# Nanobody variants against a bacterial gas vesicle protein

The surface that our nanobody covered on its target, a bacterial gas vesicle protein, included a helix bearing hydrophobic and charged side chains, along with neighboring loops and strands. Every structure and outcome here was predicted by computer, and none was tested in the laboratory.

Target sequence: MYTYAFFKSPKHPLQLTEGIAGDLAVIERGVLSALVEPDLEFENIQNDDTQLVQAVLTHDRVICDLFWQVTILPLRFGTQFLSYDRLIDHLSENHEKYLEKLNQLEGKAEYRLKLTPIELELPANPETNGSMKGRDYFQAKKQQYQARLDQQDQQQQELQQILSEIEQVYPNTKLKEGADGIDKLYLLIDKREEMTLYQHLNEWQNQYPHWEMGLGEALPPYHFV

Starting nanobody: EVQLVESGGGLVQPGGSLRLSCAASGFSLSRFANSWVRQAPGKGLEWIGRISEDGSTDYNPSLKSLVTISRDNSKNTLYLQMNSLRAEDTATYYCATEIRPSDWNFLTYWGQGTTVTVSS

Predicted starting complex, target first:
């Protein structure tokens, strides 16, 4: 049983689109529901790269469409239960945990903040200036090396200060350092406070001119489930 | 249907320039990071460079002065401009996209490649 998300059973009809390869269905167990695709043969999709890409994109679309209608616990791509009965047992066994988590997530969205260091202009390489000689060359080279070290140190100090200030305002944060050296911060925030978030971001952007701060759109609570 | 289709390969003289295209369908290139990668005959894969969602670029340092990556979002097309081509630039050139709708789930999707031959 391929499964997209858990949610509280809504009092209104859901607008459901097509899933990965067919129709979506809702399975209810008490006050909890699961969004599933009951006829999906997922093993057949895993062996075709084009179908796998289409499936990943569709899974995310289905999650996002549902997120805008009801508070959800999103599930990872490829999450399956062995049967209808196993899914029902899972919902029953986790009923109180999922309901408490859904209540905590109500009205909230995940926001991704990218923190990109801005490279400062360093003193020019003495050899590229074309006319420096002797002692002046060595002093310029030393200054260039020291400026690079000072920039790295300043950027690291600013990063720690930025993270501290954000955590004071938004205690529900998760930091993930990227392989490209770009830090990503995930914030769980009430959607009604989105404008206040933009105001804080503008203030931090002005306070830390050596950093570019990029805020993504509201997302399902991927990192807070 | 999701596709990446490279074009613009062929025979070029040493010292020449060439622009490769990668047309995407079934998704928006600007949603994800896109890359160019090449493989010379009998050699491993060599990363050329990457363009991020916001349009920022990052290049292999050994190629940085010779290549430019760009993206036309209105045409959903990724480009690779190559200058001062040499025989060692003979390779099959691939575009690739990191399909990453969320940080939870991602995969790399590759085009079929286009062949560039640098020869007199």
């Amino acid at each position: 049983m391929y499964t997209y998300a858990f949610f509280k059973s809504p009092k209104h009809p859901l607008q459901l689109t097509e899933g990965i390869a067919g129709d979506l269905a809702v399975i209810e167990r008490g006050v909890l529901s699961a969004l599933v695709e009951p006829d999906l043969e997922f093993e057949n999709i895993q062996n075709d790269d084009t179908q796998l890409v289409q499936a990943v994109l569709t899974h995310d679309r289905v999650i996002c469409d549902l997120f805008w209608q009801v508070t959800i616990l999103p599930l990872r791509f490829g999450t399956q239960f062995l049967s209808y009965d196993r899914l029902i047992d899972h919902l029953s066994e986790n009923h109180e945990k999922y309901l408490e988590k859904l209540n905590q997530l109500e009205g909230k969205a995940e926001y991704r903040l990218k923190l990109t260091p801005i490279e400062l202009e360093l003193p020019a390489n003495p050899e590229t200036n074309g006319s420096m000689k002797g002692r002046d060359y060595f002093q310029a080279k030393k200054q260039q090396y020291q400026a690079r070290l000072d920039q790295q140190d300043q950027q690291q100090q600013e990063l720690q200060q930025i993270l501290s200030e954000i955590e004071q305002v938004y205690p529900n944060t998760k930091l993930k350092e990227g392989a490209d050296g770009i830090d990503k911060l995930y914030l769980l925030i009430d959607k009604r406070e989105e404008m206040t978030l933009y105001q804080h971001l503008n203030e931090w952007q002005n306070q830390y001119p050596h950093w570019e701060m990029g805020l993504g759109e509201a997302l399902p609570p991927y990192h807070f489930v | 249907e999701v596709q990446l289709v490279e074009s613009g390969g062929g025979l070029v003289q040493p010292g020449g320039s060439l622009r490769l295209s990668c047309a995407a369908s079934g998704f928006s290139l600007s949603r994800f990071a896109n890359s160019w990668v090449r493989q010379a005959p009998g050699k491993g894969l060599e990363w050329i460079g990457r363009i991020s969602e916001d349009g920022s670029t990052d290049y292999n340092p050994s190629l940085k002065s010779l290549v430019t990556i760009s993206r036309d979002n209105s045409k959903n097309t990724l480009y690779l401009q190559m200058n001062s081509l040499r025989a060692e630039d003979t390779a099959t050139y691939y575009c690739a996209t990191e399909i990453r709708p969320s940080d939870w789930n991602f995969l790399t999707y590759w085009g079929q490649g286009t062949t560039v031959t640098v020869s007199s």

Residues were numbered sequentially along each chain, without an antibody numbering scheme. Each design added two mutations to the binder that was then the running best, and was compared with it.

1. The variant with Pro101→Ala and Trp104→Tyr, both in CDR3, was predicted to bind less strongly. Pro101 had rested against target Val56 and Asp60, and Trp104 against target Leu75, Arg76, Tyr222 and Val225. Smaller side chains may have filled these surfaces less well, but the variant could not be placed reliably. The starting nanobody remained the running best.

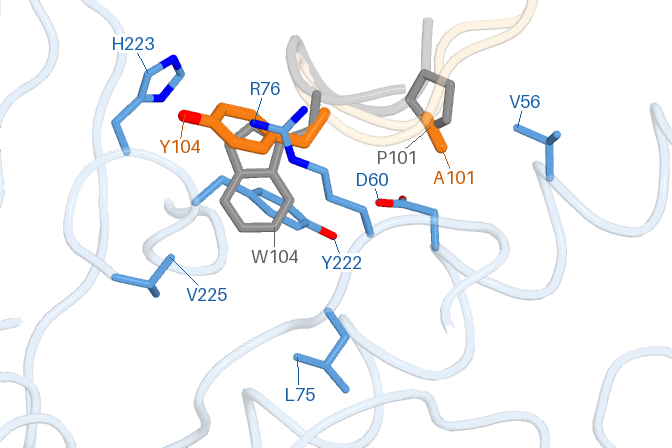
Pro101→Ala and Trp104→Tyr, with old side chains in gray, new ones in orange, and target residues including Val56, Asp60, Arg76 and Tyr222 in blue. These views use one predicted model apiece and draw its polar contacts as dashes; the description keeps to bonds found in a majority of the models.

2. Applied to the starting binder, Pro101→Ile and Asn105→Pro in CDR3 were predicted to be highly beneficial. Isoleucine kept the contacts with target Val56 and Asp60, while Pro105 gave up a hydrogen bond to the backbone of target Phe77. Next door, binder Phe106 gained packing against target Leu52 and Val56, so relocating the proline may have reshaped the loop favorably. Both mutations were carried forward in the new running best.

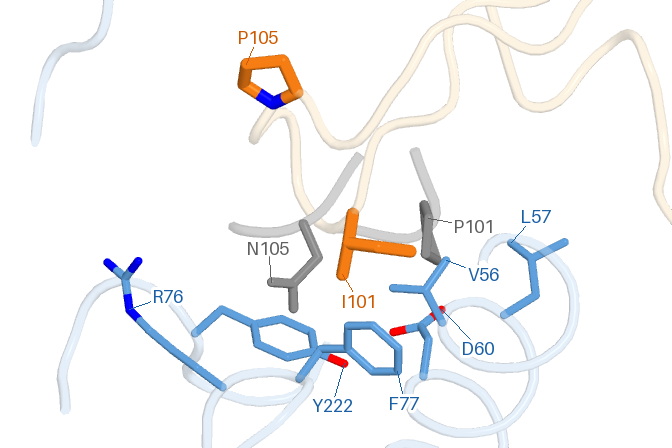
Pro101→Ile and Asn105→Pro, with target Val56, Asp60 and Phe77.

3. Asp103→Trp with Tyr109→Asn, both in CDR3, seemed to diminish predicted affinity sharply. Asp103 had made a salt bridge with target Arg112 and a hydrogen bond to target Tyr186, while Tyr109 had lain across target Asp49, Thr50 and Val53. No dependable structure emerged, but losing both a charge pair and a ring's packing could account for the result.

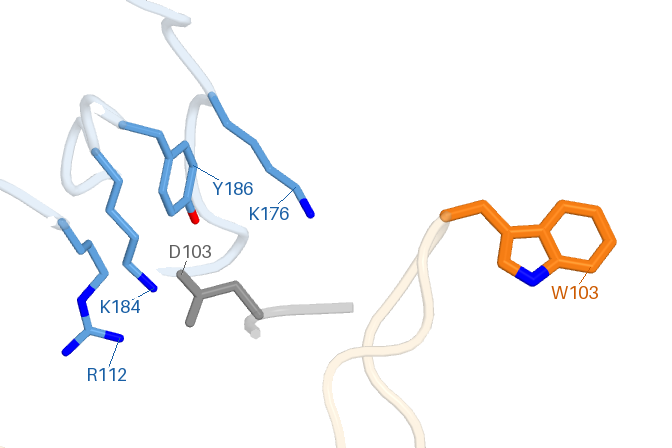
Asp103→Trp overlaid on the earlier pose, with target Arg112, Lys176, Lys184 and Tyr186.

4. Taken as a pair, Arg31→Thr in CDR1 and Phe106→Asn in CDR3 appeared to disfavor modelled binding strongly. Arg31 had paired with target Asp60, and Phe106 had nestled against target Leu52, Val56 and Phe77. The variant's placement was uncertain, though short, neutral, polar side chains would presumably replace neither interaction.

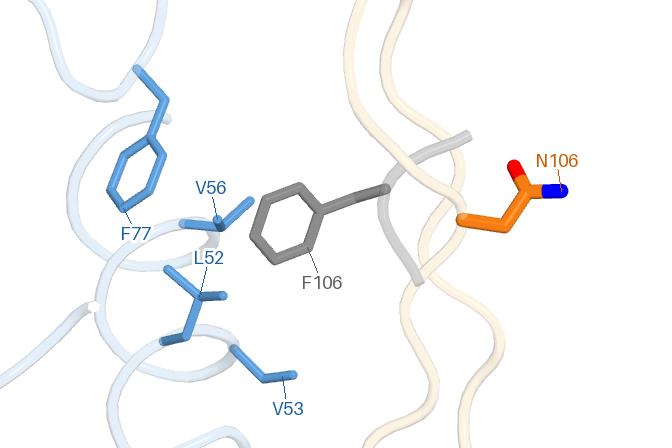
Phe106→Asn, with target Leu52, Val53, Val56 and Phe77.

5. When Phe32→Val in CDR1 and Ser52→Asp in CDR2 were introduced, the computed verdict was severe impairment. Phe32 had touched target Leu57, whereas Ser52 had no consistent partner. Valine may have been too short, or the new charge unwelcome; without a trustworthy pose, the cause stayed open.

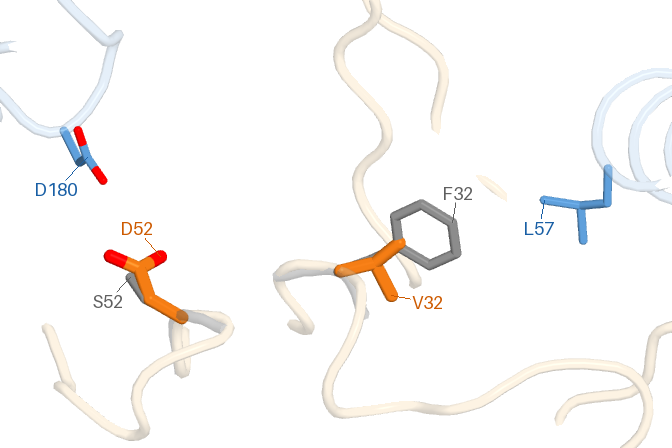
Phe32→Val and Ser52→Asp overlaid on the earlier pose, with target Leu57 and Asp180.

6. The variant with Phe32→Trp in CDR1 and Asp54→Ser in CDR2 was expected to bind less strongly. Tryptophan reached target Asp60 as well as Leu57, but serine surrendered a salt bridge with target Lys114 and only grazed target Leu215. The binder moved, and its Asp103 parted from target Arg112. The lost charge pairs may have outweighed the larger ring's packing.

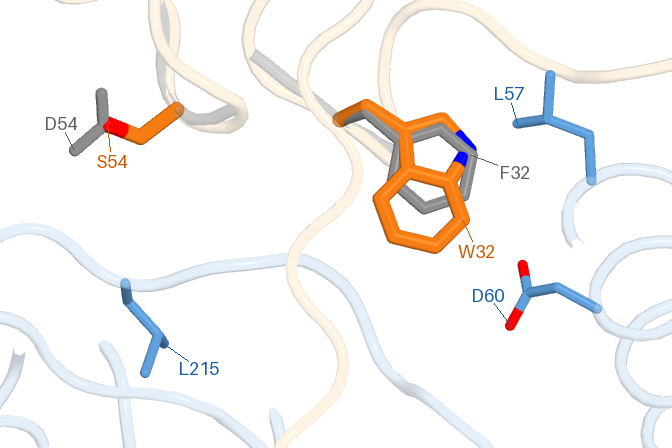
Phe32→Trp and Asp54→Ser, with the old binder overlaid on the new pose beside target Leu57, Asp60 and Leu215.

7. Applied to the running best, Ile101→Leu and Phe106→Leu in CDR3 were predicted to be detrimental. Position 101 kept target Asp60 but exchanged Val56 for Tyr222, and position 106 lost target Leu52. Both side chains remained hydrophobic, which suggested that shape mattered too.

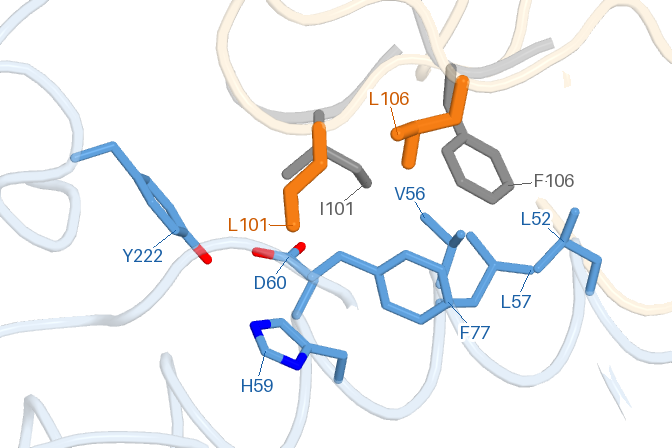
Ile101→Leu and Phe106→Leu, with target Leu52, Val56, Asp60, Phe77 and Tyr222.

8. Ile99→Phe with Trp104→Tyr, both in CDR3, seemed to diminish computed affinity greatly. In the running best, Ile99 had met target Val53, and Trp104 target His223. A bulky ring at 99 might have crowded the helix while the smaller ring at 104 covered less surface, but there was no reliable structure to check.

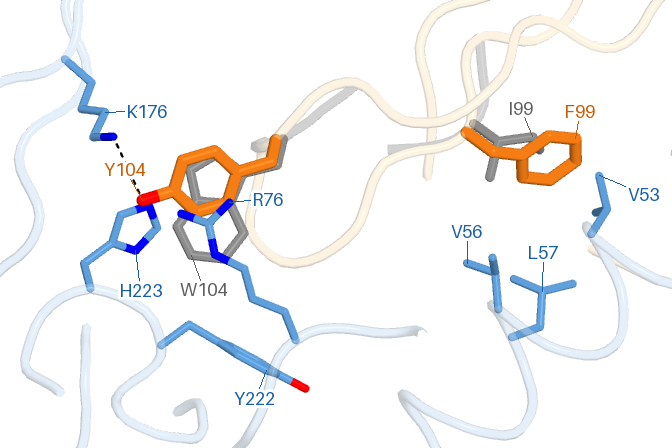
Ile99→Phe and Trp104→Tyr, with target Val53, Leu57, Tyr222 and His223.

9. Taken together, Ile101→Ala and Trp104→Tyr in CDR3 appeared to disfavor predicted binding heavily. Alanine let go of target Val56 and Asp60, and as the binder shifted, position 104 moved from target His223 to Leu52 and Phe77. A methyl group was plausibly too small at 101, although every design containing Tyr104 also fared worse.

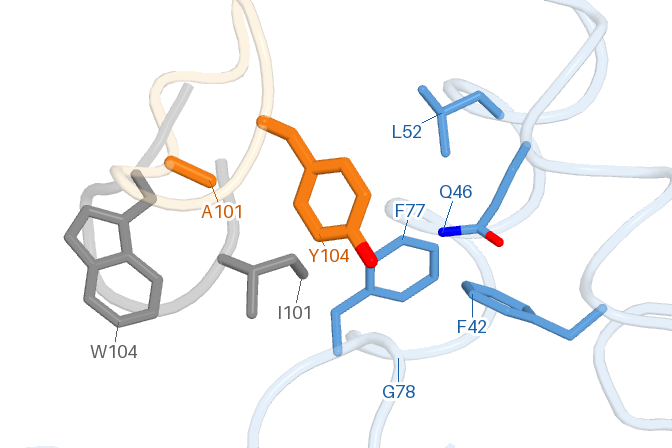
Ile101→Ala and Trp104→Tyr, with the old binder overlaid on the new pose beside target Phe42, Leu52 and Phe77.

10. When Asp103→Gln and Phe106→Ile were introduced into CDR3, the predicted verdict was a large impairment. In an altered pose, glutamine hydrogen-bonded to target Arg76, replacing the salt bridge with target Arg112. Isoleucine left the target's Leu52, Val56 and Phe77 patch and merely brushed its Ala179. These new contacts were apparently poor compensation.

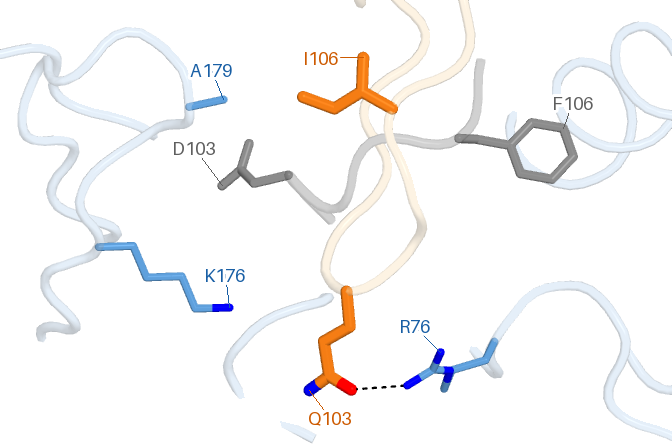
Asp103→Gln and Phe106→Ile, with the old binder overlaid on the new pose beside target Arg76, Lys176 and Ala179.

11. The variant with Arg100→Asp and Phe106→Pro, both in CDR3, was predicted to bind more strongly. Arg100 had lacked a stable partner, whereas aspartate formed salt bridges with Arg112 and Lys184 on the target's strands. Proline abandoned the hydrophobic contacts of Phe106, and the binder resettled, its Asp103 now pairing with target Arg76 and its Trp104 lying against target Val56 and Phe77, among others. Better charge matching and a rearranged loop may both have contributed. This design became the running best.

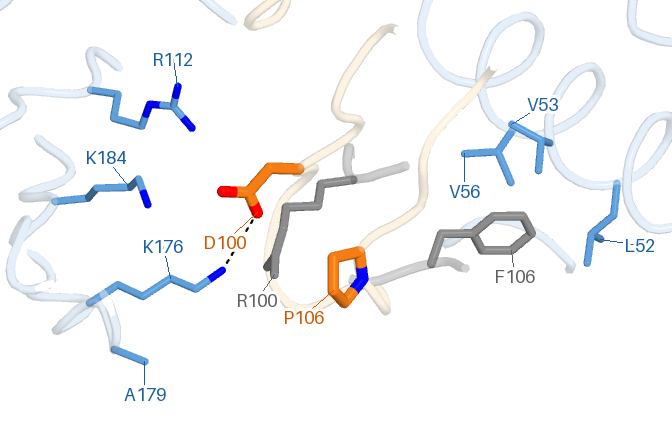
Arg100→Asp and Phe106→Pro, with target Leu52, Val56, Arg112 and Lys184.

12. Applied to this new running best, Ile101→Phe and Thr108→Trp in CDR3 were predicted to be very detrimental. Position 101 kept target Asp60 but traded Tyr222 for Val56, while position 108 still only skimmed target Val53. Binder Ser102 and Trp104 also lost target Tyr222, and binder Glu98 and Asp100 came close to target Asp180. The added bulk may thus have disturbed packing and brought like charges together.

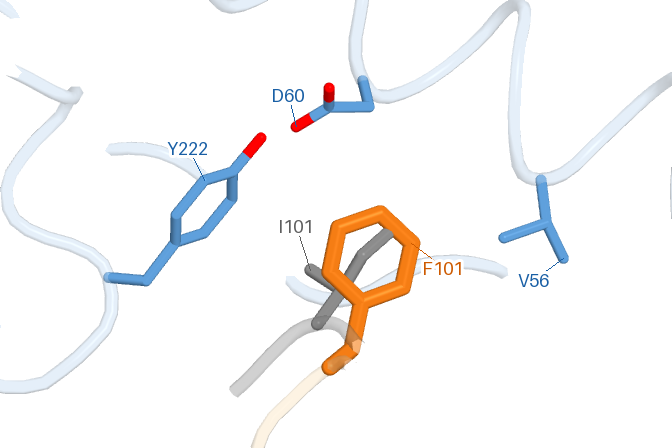
Ile101→Phe, with target Val56, Asp60 and Tyr222.

13. Ser102→Gly with Leu107→Ile, both in CDR3, seemed to diminish modelled affinity substantially. Glycine made only glancing contacts where serine had leaned on target Tyr222, and position 107 slid from target Val53 and Val56 to Leu52. Binder Asp100 lost its bridge to target Arg112. Extra flexibility or altered branching may have unsettled the loop.

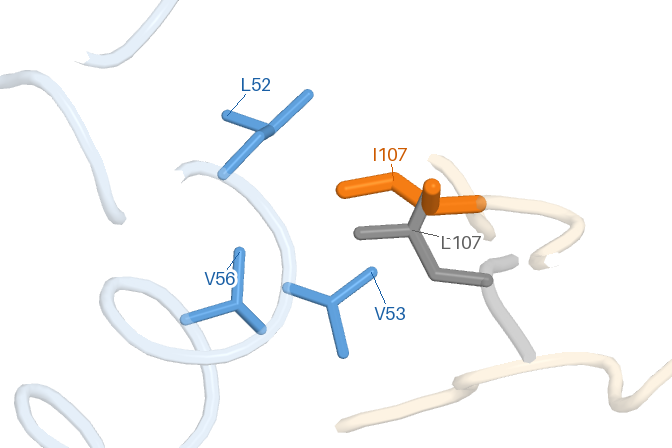
Leu107→Ile, with target Leu52, Val53 and Val56.

14. Taken as a pair, Ser102→Arg and Asp103→Asn in CDR3 appeared to disfavor computed binding strongly. Arginine kept target Tyr222 and added contacts, including a salt bridge with target Glu110. Asparagine lost the bridge to target Arg76 and made a backbone hydrogen bond with target Phe77. The binder shifted, losing backbone hydrogen bonds to target Gln54 and Arg61, so the local gains may have come at the wider interface's expense.

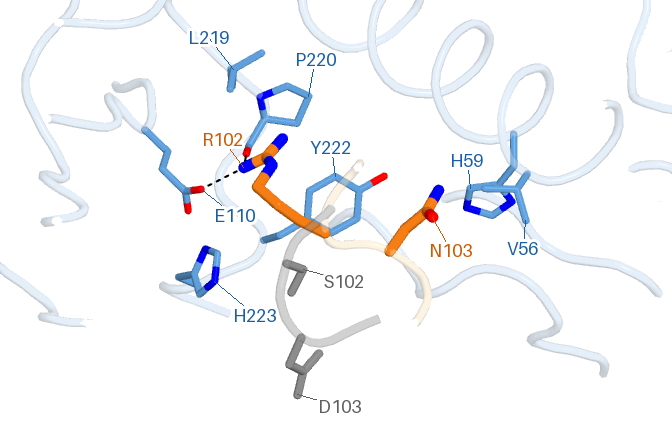
Ser102→Arg and Asp103→Asn, with target Glu110, Leu219, Pro220, Tyr222 and His223.

The best overall was design 11, which carried Arg100→Asp, Pro101→Ile, Asn105→Pro and Phe106→Pro and was predicted to bind far better than the start.

Its sequence: EVQLVESGGGLVQPGGSLRLSCAASGFSLSRFANSWVRQAPGKGLEWIGRISEDGSTDYNPSLKSLVTISRDNSKNTLYLQMNSLRAEDTATYYCATEIDISDWPPLTYWGQGTTVTVSS

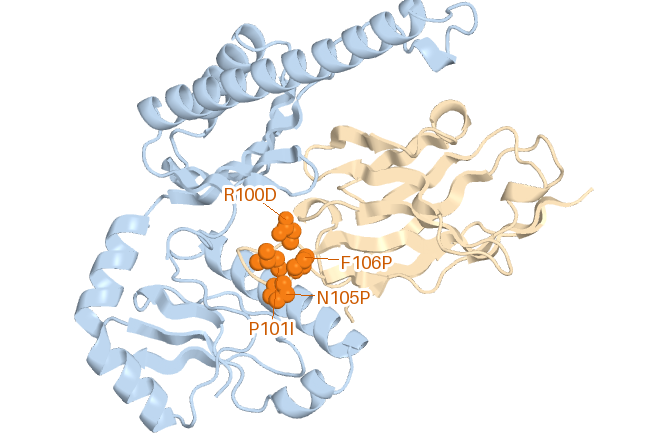
The whole final complex, with the target in pale blue, the binder in pale orange and side chains differing from the start as orange spheres.

So what did this target want? Because mutations came in pairs, preferences at single positions remained inferences. Along the target helix, the predictions favored hydrophobic packing: binder Val2, Phe27, Phe32 and Ile99 against target Leu57, and binder Leu107 and Tyr109 against target Val53. Around target Tyr222, they favored a branched isoleucine at binder position 101, a small serine at 102 and a broad tryptophan at 104, followed by prolines that perhaps shaped the loop.

They also favored complementary charges: binder Arg31 opposite target Asp60, binder Glu53 and Asp100 facing the target's basic strand residues, and binder Asp103 opposite target Arg76. They disfavored designs that removed the acid at 103, shrank Trp104, or put larger aromatic rings at 32, 99, 101 or 108, even when those designs gained new contacts.